Side-chain replacements in a nanobody against a DUF4242 domain

A histidine in a surface loop marks this site on the DUF4242 domain-containing protein from Sphingobacteriaceae. It lies between a glycine and an isoleucine, next to strands bearing mostly nonpolar side chains. The binder is a 125-residue nanobody, numbered sequentially along its chain. All structures and outcomes here come from a structural model and have not been verified by measurement.

Target sequence: MENFPELNDSQVVLLRADVNTGHILDEEFNLAINEHQKVFTLFDAAEAALLFAKEILSKNPKVECVIYKKGRTMLYHITPENVHL

Starting nanobody: QVQLVESGGGSVQAGGSLRLSCAASGSISSINTVGWFRQAPGKEREGVAALTRLLEQTYYADSVKGRFTVSLDNAKNTVYLQMNSLKPEDTALYYCAAGGFKRPETIRPEDFAYWGQGTQVTVSA

This is the structural model for those sequences.
């Protein structure tokens, strides 16, 4: 898998996983098995990432998303259970 | 598909040390989180330690902090639990687990998809 990106104070990064197993998925929803697959999606603000995650889950109900801020701190975990909140 | 096999359990006197191993095979390269759980007779399975590969963070139950260390050998796909200063209350069946977990600091069993069969640790007074 690629390395966790350097973020500034406003940037966040989104990661995709299989909701049932936790296997990391790339930006094309393929299993992330090598370092050339892109797994992190950068956003300049958390609000944009949240909107993007909700859209992902509306079309891919077996996917979950995690959004991290600078320092590798989890801001949001978006699942089928909570996507409508 | 991930398979996990624990080894290294055994009997030891209080104050002693043991090192558990968890050999992982299958599609483990896409799994972020690996961890250790334990279950004593008559008790619920509880989280002991976890490690996130992508974030490179470790988490420990309060009862084992400073005594146990979780680590990973990526070349061998093997997770270790070094257990020092063992106490009789550490006696349990120890399980290796893998998968996503939603709140890594809580080490909850429902957040893990894959489990080993367990290895027994017995600590005598």
């Amino acid at each position: 898998m690629e390395n966790f990106p350097e973020l500034n104070d406003s940037q966040v990064v989104l990661l995709r996983a299989d909701v049932n197993t936790g296997h990391i998925l790339d930006e094309e929803f393929n299993l992330a098995i090598n370092e050339h697959q892109k797994v992190f999606t950068l956003f300049d603000a958390a609000e944009a990432a949240l909107l993007f995650a909700k859209e992902i889950l509306s079309k891919n109900p077996k996917v979950e998303c995690v959004i991290y801020k600078k320092g590798r701190t989890m801001l949001y975990h978006i699942t089928p259970e909570n996507v409508h909140l | 598909q991930v398979q996990l096999v624990e080894s290294g359990g055994g009997s030891v006197q209080a104050g002693g040390s043991l090192r558990l191993s968890c050999a992982a095979s299958g599609s483990i390269s896409s799994i972020n989180t690996v961890g250790w759980f334990r279950q004593a007779p008559g008790k619920e399975r509880e989280g002991v330690a976890a490690l996130t590969r992508l974030l490179e963070q470790t988490y420990y139950a309060d009862s084992v902090k400073g005594r146990f260390t979780v680590s990973l050998d990526n070349a061998k796909n093997t997770v270790y639990l070094q257990m020092n200063s063992l106490k009789p209350e550490d006696t349990a069946l120890y399980y290796c687990a893998a998968g996503g977990f939603k709140r890594p600091e809580t080490i909850r069993p429902e957040d893990f998809a894959y489990w080993g069969q367990g290895t027994q640790v017995t600590v005598s007074a």

In the starting design, CDR1 residue S30 hydrogen-bonds to target H23, pairs its backbone with target I24 and rests against target L31. Binder I31 and CDR3 residue Y114 also meet H23, while A113 and Y114 cover target T21. In CDR2, L54 and L55 lie against a patch including target F4, L15, F40 and Y68. Every replacement is in the binder, and each round is compared with the baseline, the best design up to that point.

Round 1 combines S30F and L54K, for a large predicted loss. The model cannot place the variant reliably. Phenylalanine lacks the hydroxyl that S30 offers target H23, and lysine brings a charge to where L54 meets nonpolar target M1, L15 and F40. Either could be responsible.

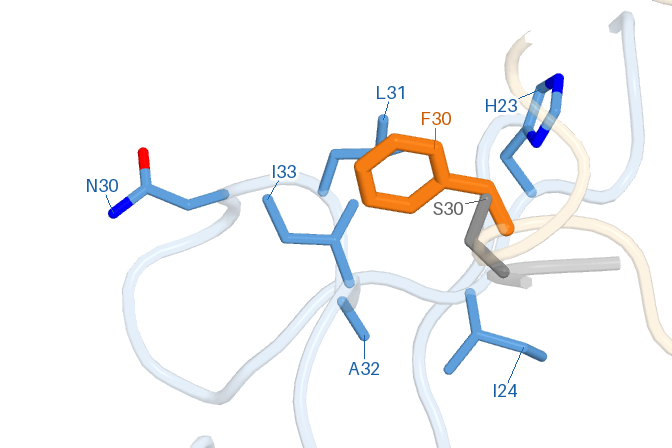
S30F is laid onto the baseline pose near target H23, I24 and L31, with the old side chain gray, the new one orange and target residues blue. The close-ups each come from a single predicted structure, whose polar contacts are dashed; the description keeps to bonds found in a majority of the models.

Round 2 tests N32V with K102T and also gives a large predicted loss, with no dependable pose. CDR1 residue N32 only grazes target I24, and CDR3 residue K102 lies against target H77. These modest contacts do not explain the size of the effect.

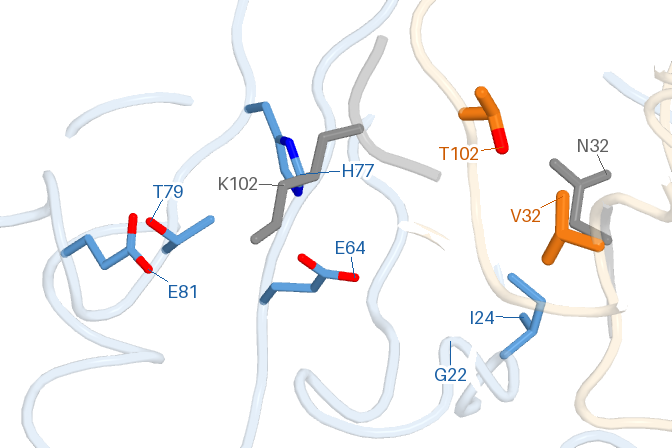
N32V and K102T are laid onto the baseline pose near target I24, E64 and H77.

In round 3, S29T and L54I produce a predicted gain. Position 29 stays at the edge of the interface. I54 keeps target L15, exchanges target M1 and F40 for F4, I24 and Y68, and forms a backbone hydrogen bond to target R72. Binder L55 gives up its own F4 contact and R72 bond, and K102 loosens from target H77, but E56 gains a salt bridge with R72. Isoleucine branches closer to the backbone than leucine and may seat CDR2 better, although the replacements are not separated. Both enter the baseline.

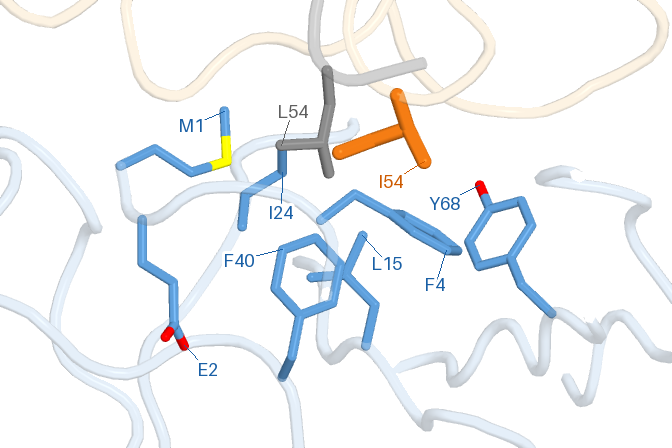
L54I is shown among target F4, L15, I24 and Y68.

I31S and G99T, in round 4, bring a large predicted loss. The pose shifts, and S31 has no lasting contact where isoleucine lay against target H23. T99 in CDR3, like the glycine, only brushes target T21. Binder S30 loses its hydrogen bonds to target H23 and I24, and I54 leaves I24, suggesting that these positions help align the nanobody on the loop.

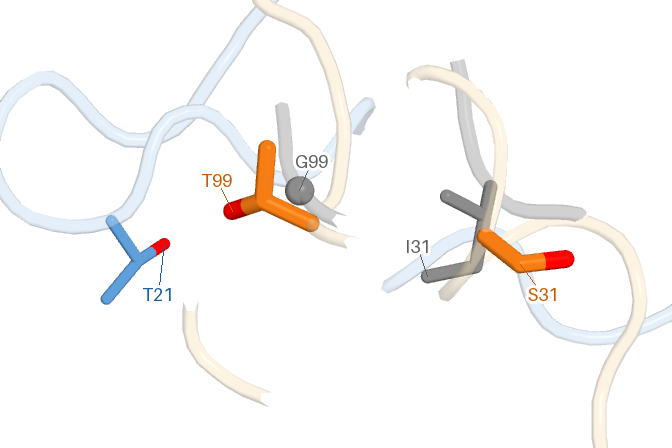
I31S and G99T are shown near target T21, with the old binder laid onto the new pose.

Round 5 pairs F101G with Y114L, and the predicted loss is large. No reliable complex emerges. In the baseline, CDR3 residue F101 sits against target L15, A17, I24 and V66, a nonpolar surface that glycine would leave uncovered. Leucine also cannot reproduce the hydrogen bond from Y114 to target H23.

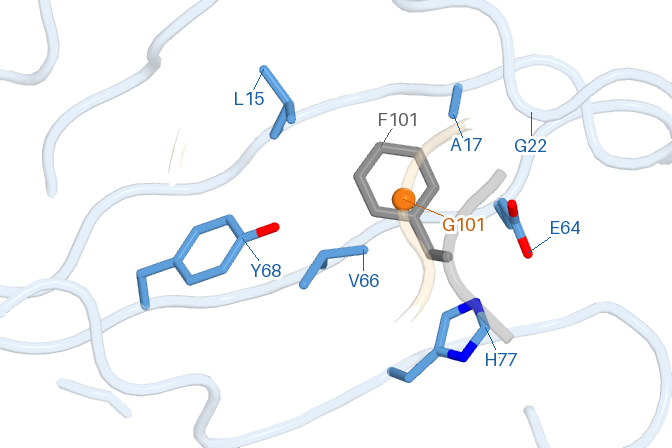
F101G is shown with target L15, A17, V66 and Y68.

Round 6 makes S30V, F101G and Y114N, again with a large predicted loss and an uncertain pose. The ring at 101 is absent, valine cannot hydrogen-bond to target H23 through its side chain, and asparagine is probably too short to substitute for Y114. Their shares cannot be distinguished.

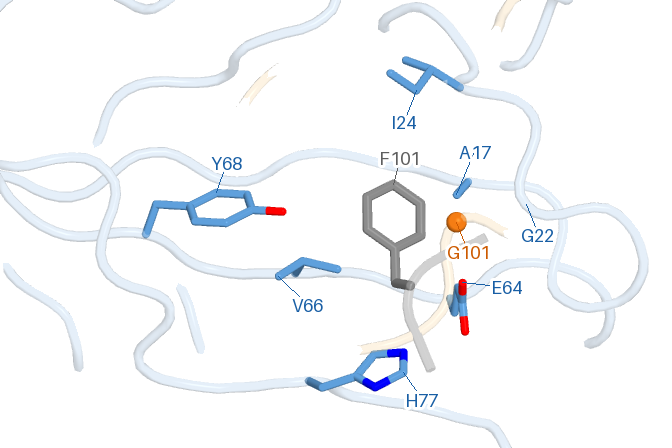
F101G is shown beside target A17, I24 and V66.

With F101K and A113G, round 7 yields a large predicted loss. The nanobody has no settled placement. Lysine substitutes a flexible, charged chain for the ring against target A17 and V66, while glycine removes the methyl group that meets target T21.

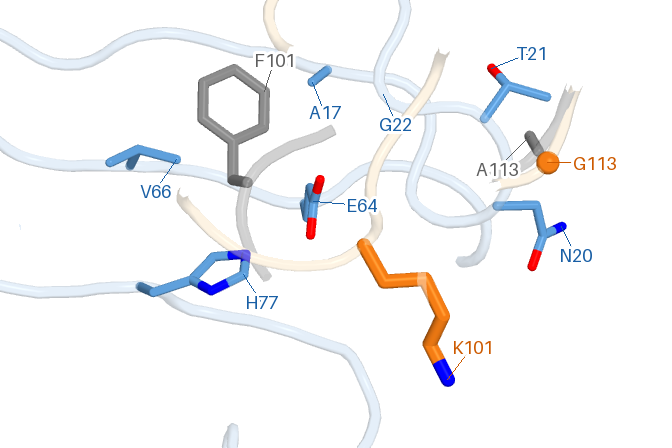
F101K and A113G are laid onto the baseline pose near target A17, T21 and V66.

Round 8 introduces T29E and G99Y. The result is a large predicted loss, without a trustworthy pose. T29 only skims target M1, A32 and I33, and G99 skims target T21. Glutamate might be repelled by nearby target E35, or tyrosine might crowd CDR3, but the contacts establish neither.

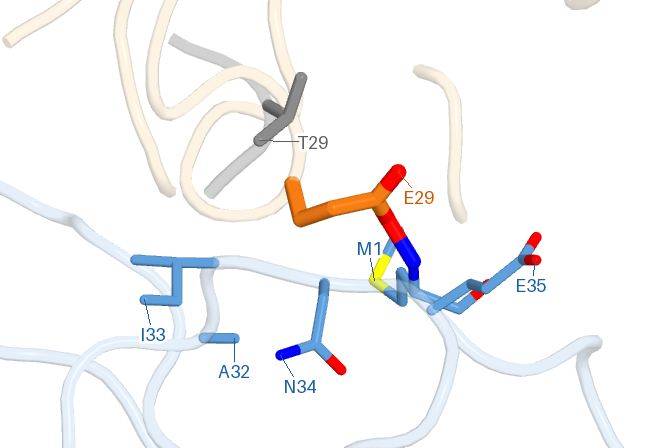
T29E is shown near target M1, A32, I33 and E35.

S27W and I31H give a large predicted loss in round 9, and the model finds no convincing arrangement. Tryptophan adds considerable bulk in CDR1, where S27 lightly touches target H23, L31 and I33. Histidine puts a polar ring in place of the aliphatic side chain against H23. Either may disturb the fit between the loops.

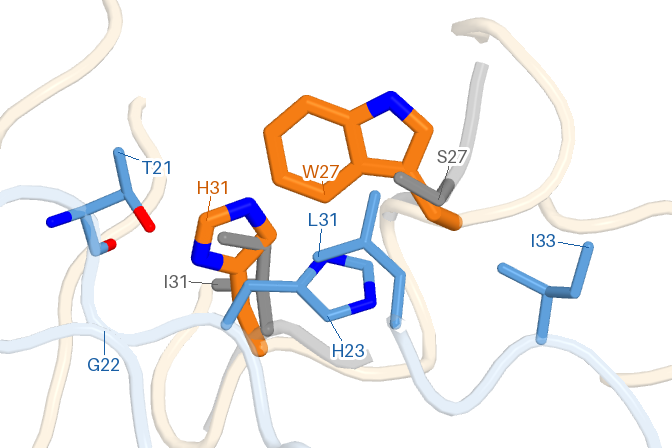
S27W and I31H are shown around target H23, L31 and I33.

For I31F and Y114V in round 10, the predicted loss is large and the pose unresolved. Both positions border target H23. One becomes bulkier while the other loses its ring and hydroxyl, which plausibly spoils the fit around the histidine.

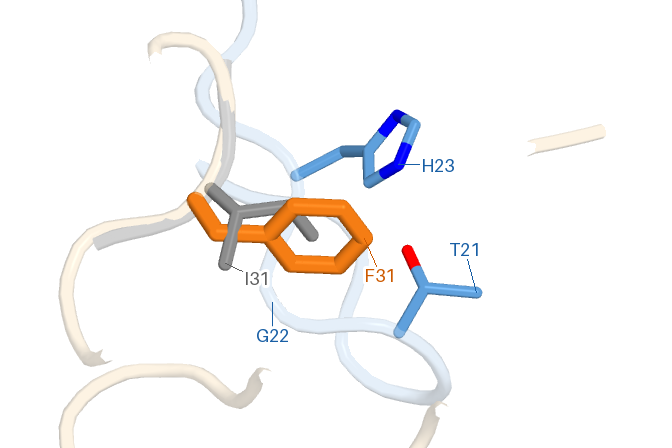
I31F is shown beside target T21, G22 and H23.

Round 11 joins S30L, N32M and F101R, at a large predicted loss. No dependable pose remains. Leucine removes the hydroxyl that bonds to target H23, methionine lengthens a side chain near target G22 and I24, and arginine brings charge to the nonpolar surface under F101.

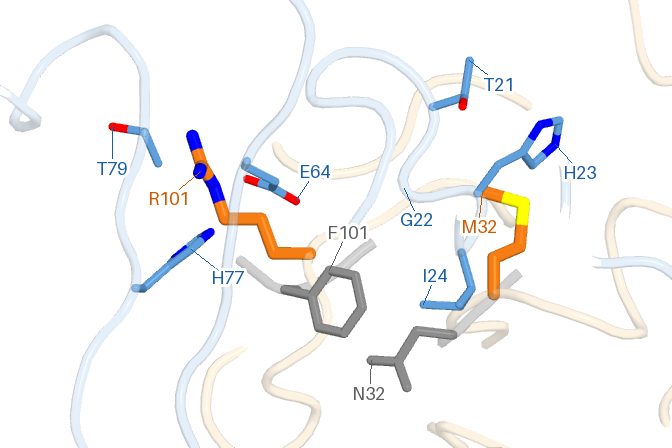
N32M and F101R are shown near target G22, I24, E64 and H77.

In round 12, T29W and A113Q lead to a large predicted loss, with placement again uncertain. Both enlarge small residues, one near target A32 and I33 and the other against target T21. Crowding is possible, but the baseline contacts do not identify a cause.

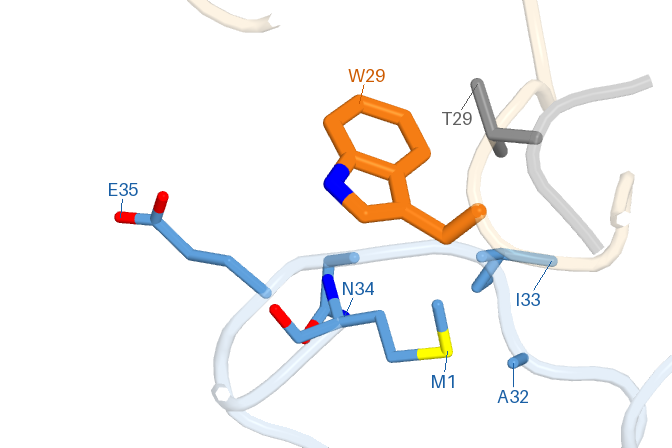
T29W is shown near target M1, A32 and I33.

Round 13 tries G99D with F101Y and returns a large predicted loss. The complex cannot be modelled with confidence. Aspartate adds a charge near target T21 and restricts a backbone that glycine leaves flexible. Tyrosine keeps the ring at 101, but its added hydroxyl may not fit against target A17 and I24.

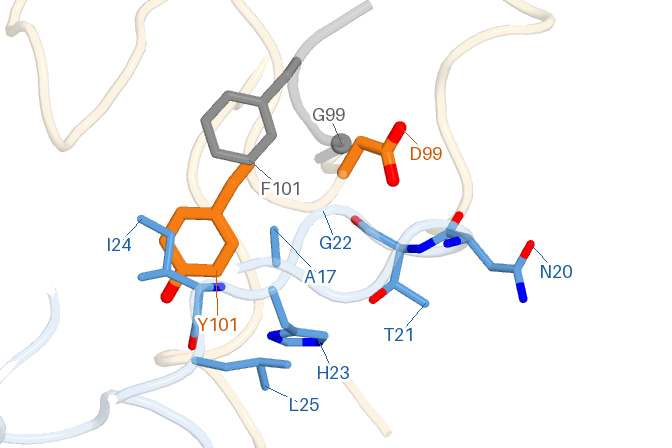
G99D and F101Y are laid onto the baseline pose near target A17, T21 and I24.

I54L and K102I make up round 14, a large predicted loss with no reliable pose. Restoring leucine may undo the fit of I54 against target F4, I24 and Y68, yet the starting design accommodates leucine. K102 has little contact with target H77 in this baseline, so any harm from isoleucine might instead involve the shape of CDR3.

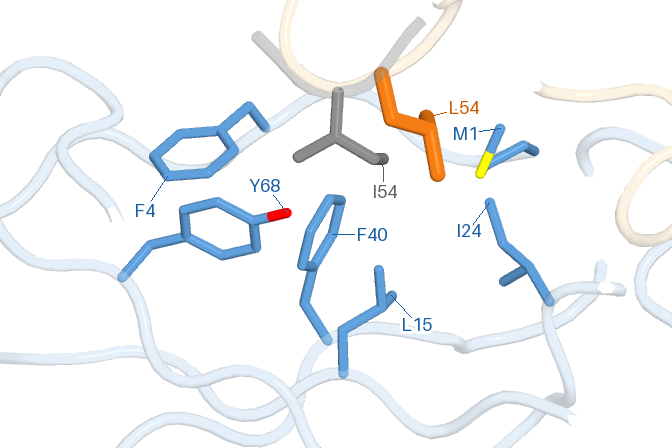
I54L is laid onto the baseline pose among target F4, L15, I24 and Y68.

Round 15 combines S27L, N32Y and R53V, and the outcome is a large predicted loss. New contacts do form. L27 meets target I33, Y32 reaches target L15 and I24 and hydrogen-bonds to target Y68, and F101 extends to target R16 and E64. In CDR2, however, V53 lacks the slight contact of arginine with target M1, I54 trades target F4 and Y68 for F40, and E56 loses its salt bridge with target R72. Y32 may be competing with I54 for the same patch.

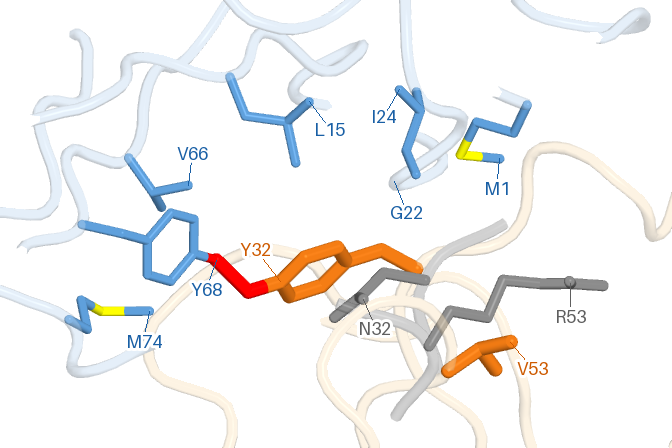
N32Y and R53V are shown with target M1, L15, I24 and Y68.

In round 16, L55M, F101H and K102S give a predicted gain. H101 retains target A17, I24 and V66, leaves target L15, and hydrogen-bonds to the backbone of target G22. Histidine appears to suit this border between strand and loop because it is both flat and polar. M55 shifts from target Y68 and R72 to M74, which S102 lightly touches. Binder R103 now lies against M74 and bonds to its backbone, and I54 regains target F40. No replacement can be credited alone, and all three join the baseline.

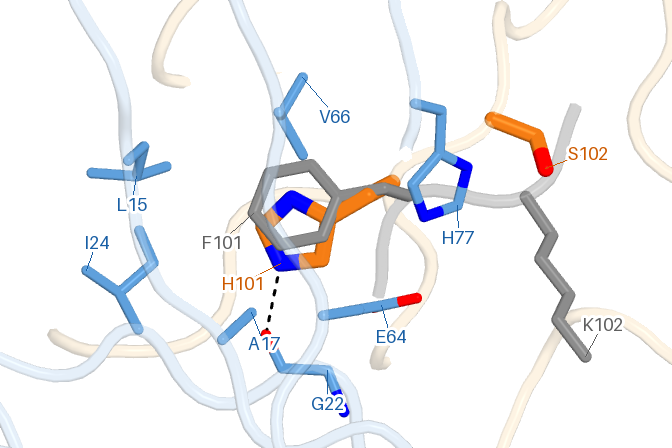
F101H and K102S are shown with target A17, G22, I24, V66 and H77.

Round 17 applies R53I, I54F and M55R, resulting in a large predicted loss and no credible pose. R53 has only a faint contact with target R72. Phenylalanine may be too large for the space I54 fills among target F4, L15 and Y68, while R55 would put positive charge near R72 in place of a nonpolar contact with target M74.

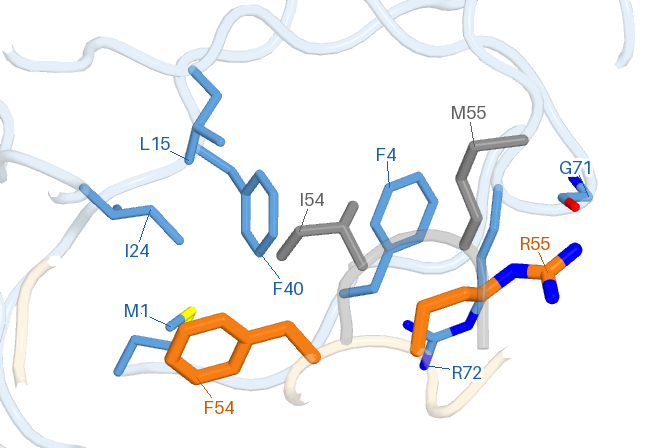
I54F and M55R are laid onto the baseline pose near target F4, L15, F40 and R72.

S30Y and A113Y, in round 18, show a predicted loss. Y30 keeps the backbone pairing with target I24 and bonds to the backbones of target M1, N34 and E35, but loses the hydrogen bond to target H23. Y113 spreads across target N20, T21 and G22. Meanwhile, I54 gains target M1 and leaves target I24 and F40. The broader contact at the edges apparently fails to compensate for changes at the center.

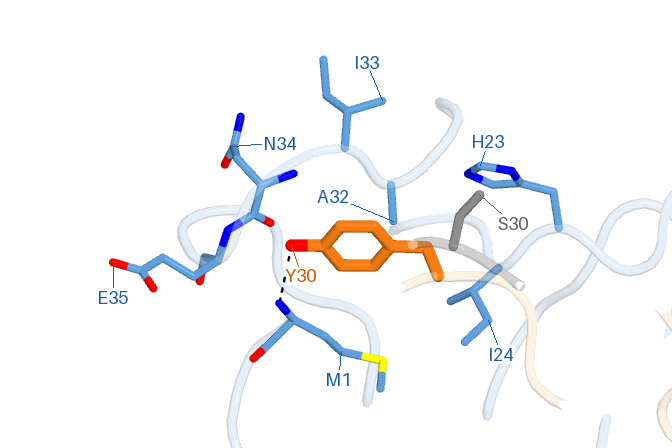
S30Y is shown among target M1, H23, I24, N34 and E35.

Round 19 makes T29S and T52N, for a predicted gain. The restored serine only grazes target I33, where threonine sat more closely. CDR2 position 52 has no persistent target contact before or after, and I54 loses target F40. The contacts do not explain the gain, and an effect on loop shape is only a possibility. Both replacements are kept.

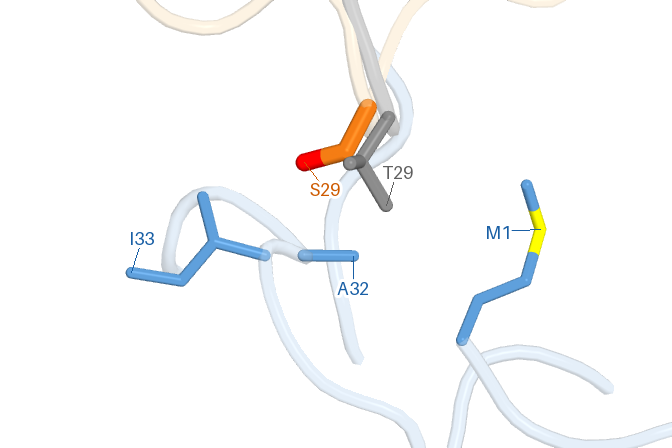
T29S is shown near target M1, A32 and I33.

The round 19 design is the best overall, with a confidently modelled interface and a large predicted gain over the start. It carries T52N, L54I, L55M, F101H and K102S.

Final nanobody: QVQLVESGGGSVQAGGSLRLSCAASGSISSINTVGWFRQAPGKEREGVAALNRIMEQTYYADSVKGRFTVSLDNAKNTVYLQMNSLKPEDTALYYCAAGGHSRPETIRPEDFAYWGQGTQVTVSA

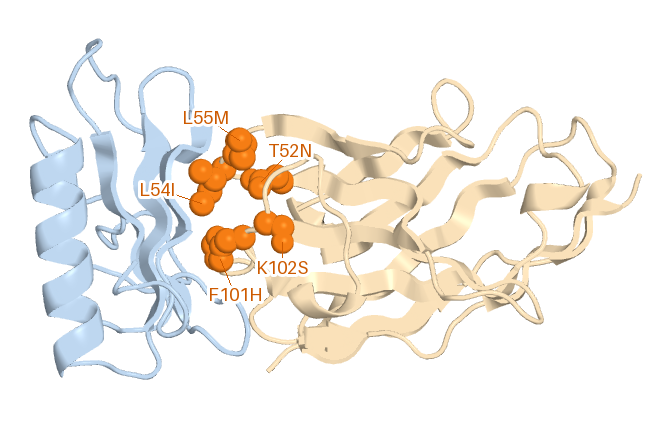
The final complex shows the target in pale blue and the binder in pale orange, with side chains that differ from the start as orange spheres.

The predictions favor a binder that holds the target loop from T21 to I24. This means a small hydroxyl residue at 30 that bonds to target H23 and pairs with the I24 backbone, supported by aliphatic I31, with Y114 bonding to H23 and A113 against T21. At 101 they favor a compact ring over target A17, I24 and V66, in the best design a histidine that also bonds to the G22 backbone. In CDR2 they favor isoleucine at 54 against target F4, L15, I24 and Y68, methionine at 55 against Y68 and M74, and acidic E56 opposite R72. Binder R103 adds hydrogen bonds to the backbone of target M74 and L75.

The predictions disfavor designs that remove the hydrogen bonds to target H23, put a charge or glycine at 101, place lysine or phenylalanine at 54, or replace I31 or G99. Bulky additions to CDR1 also accompany losses, even when they create contacts. Because every replacement is tested in combination, these preferences remain inferences about individual positions.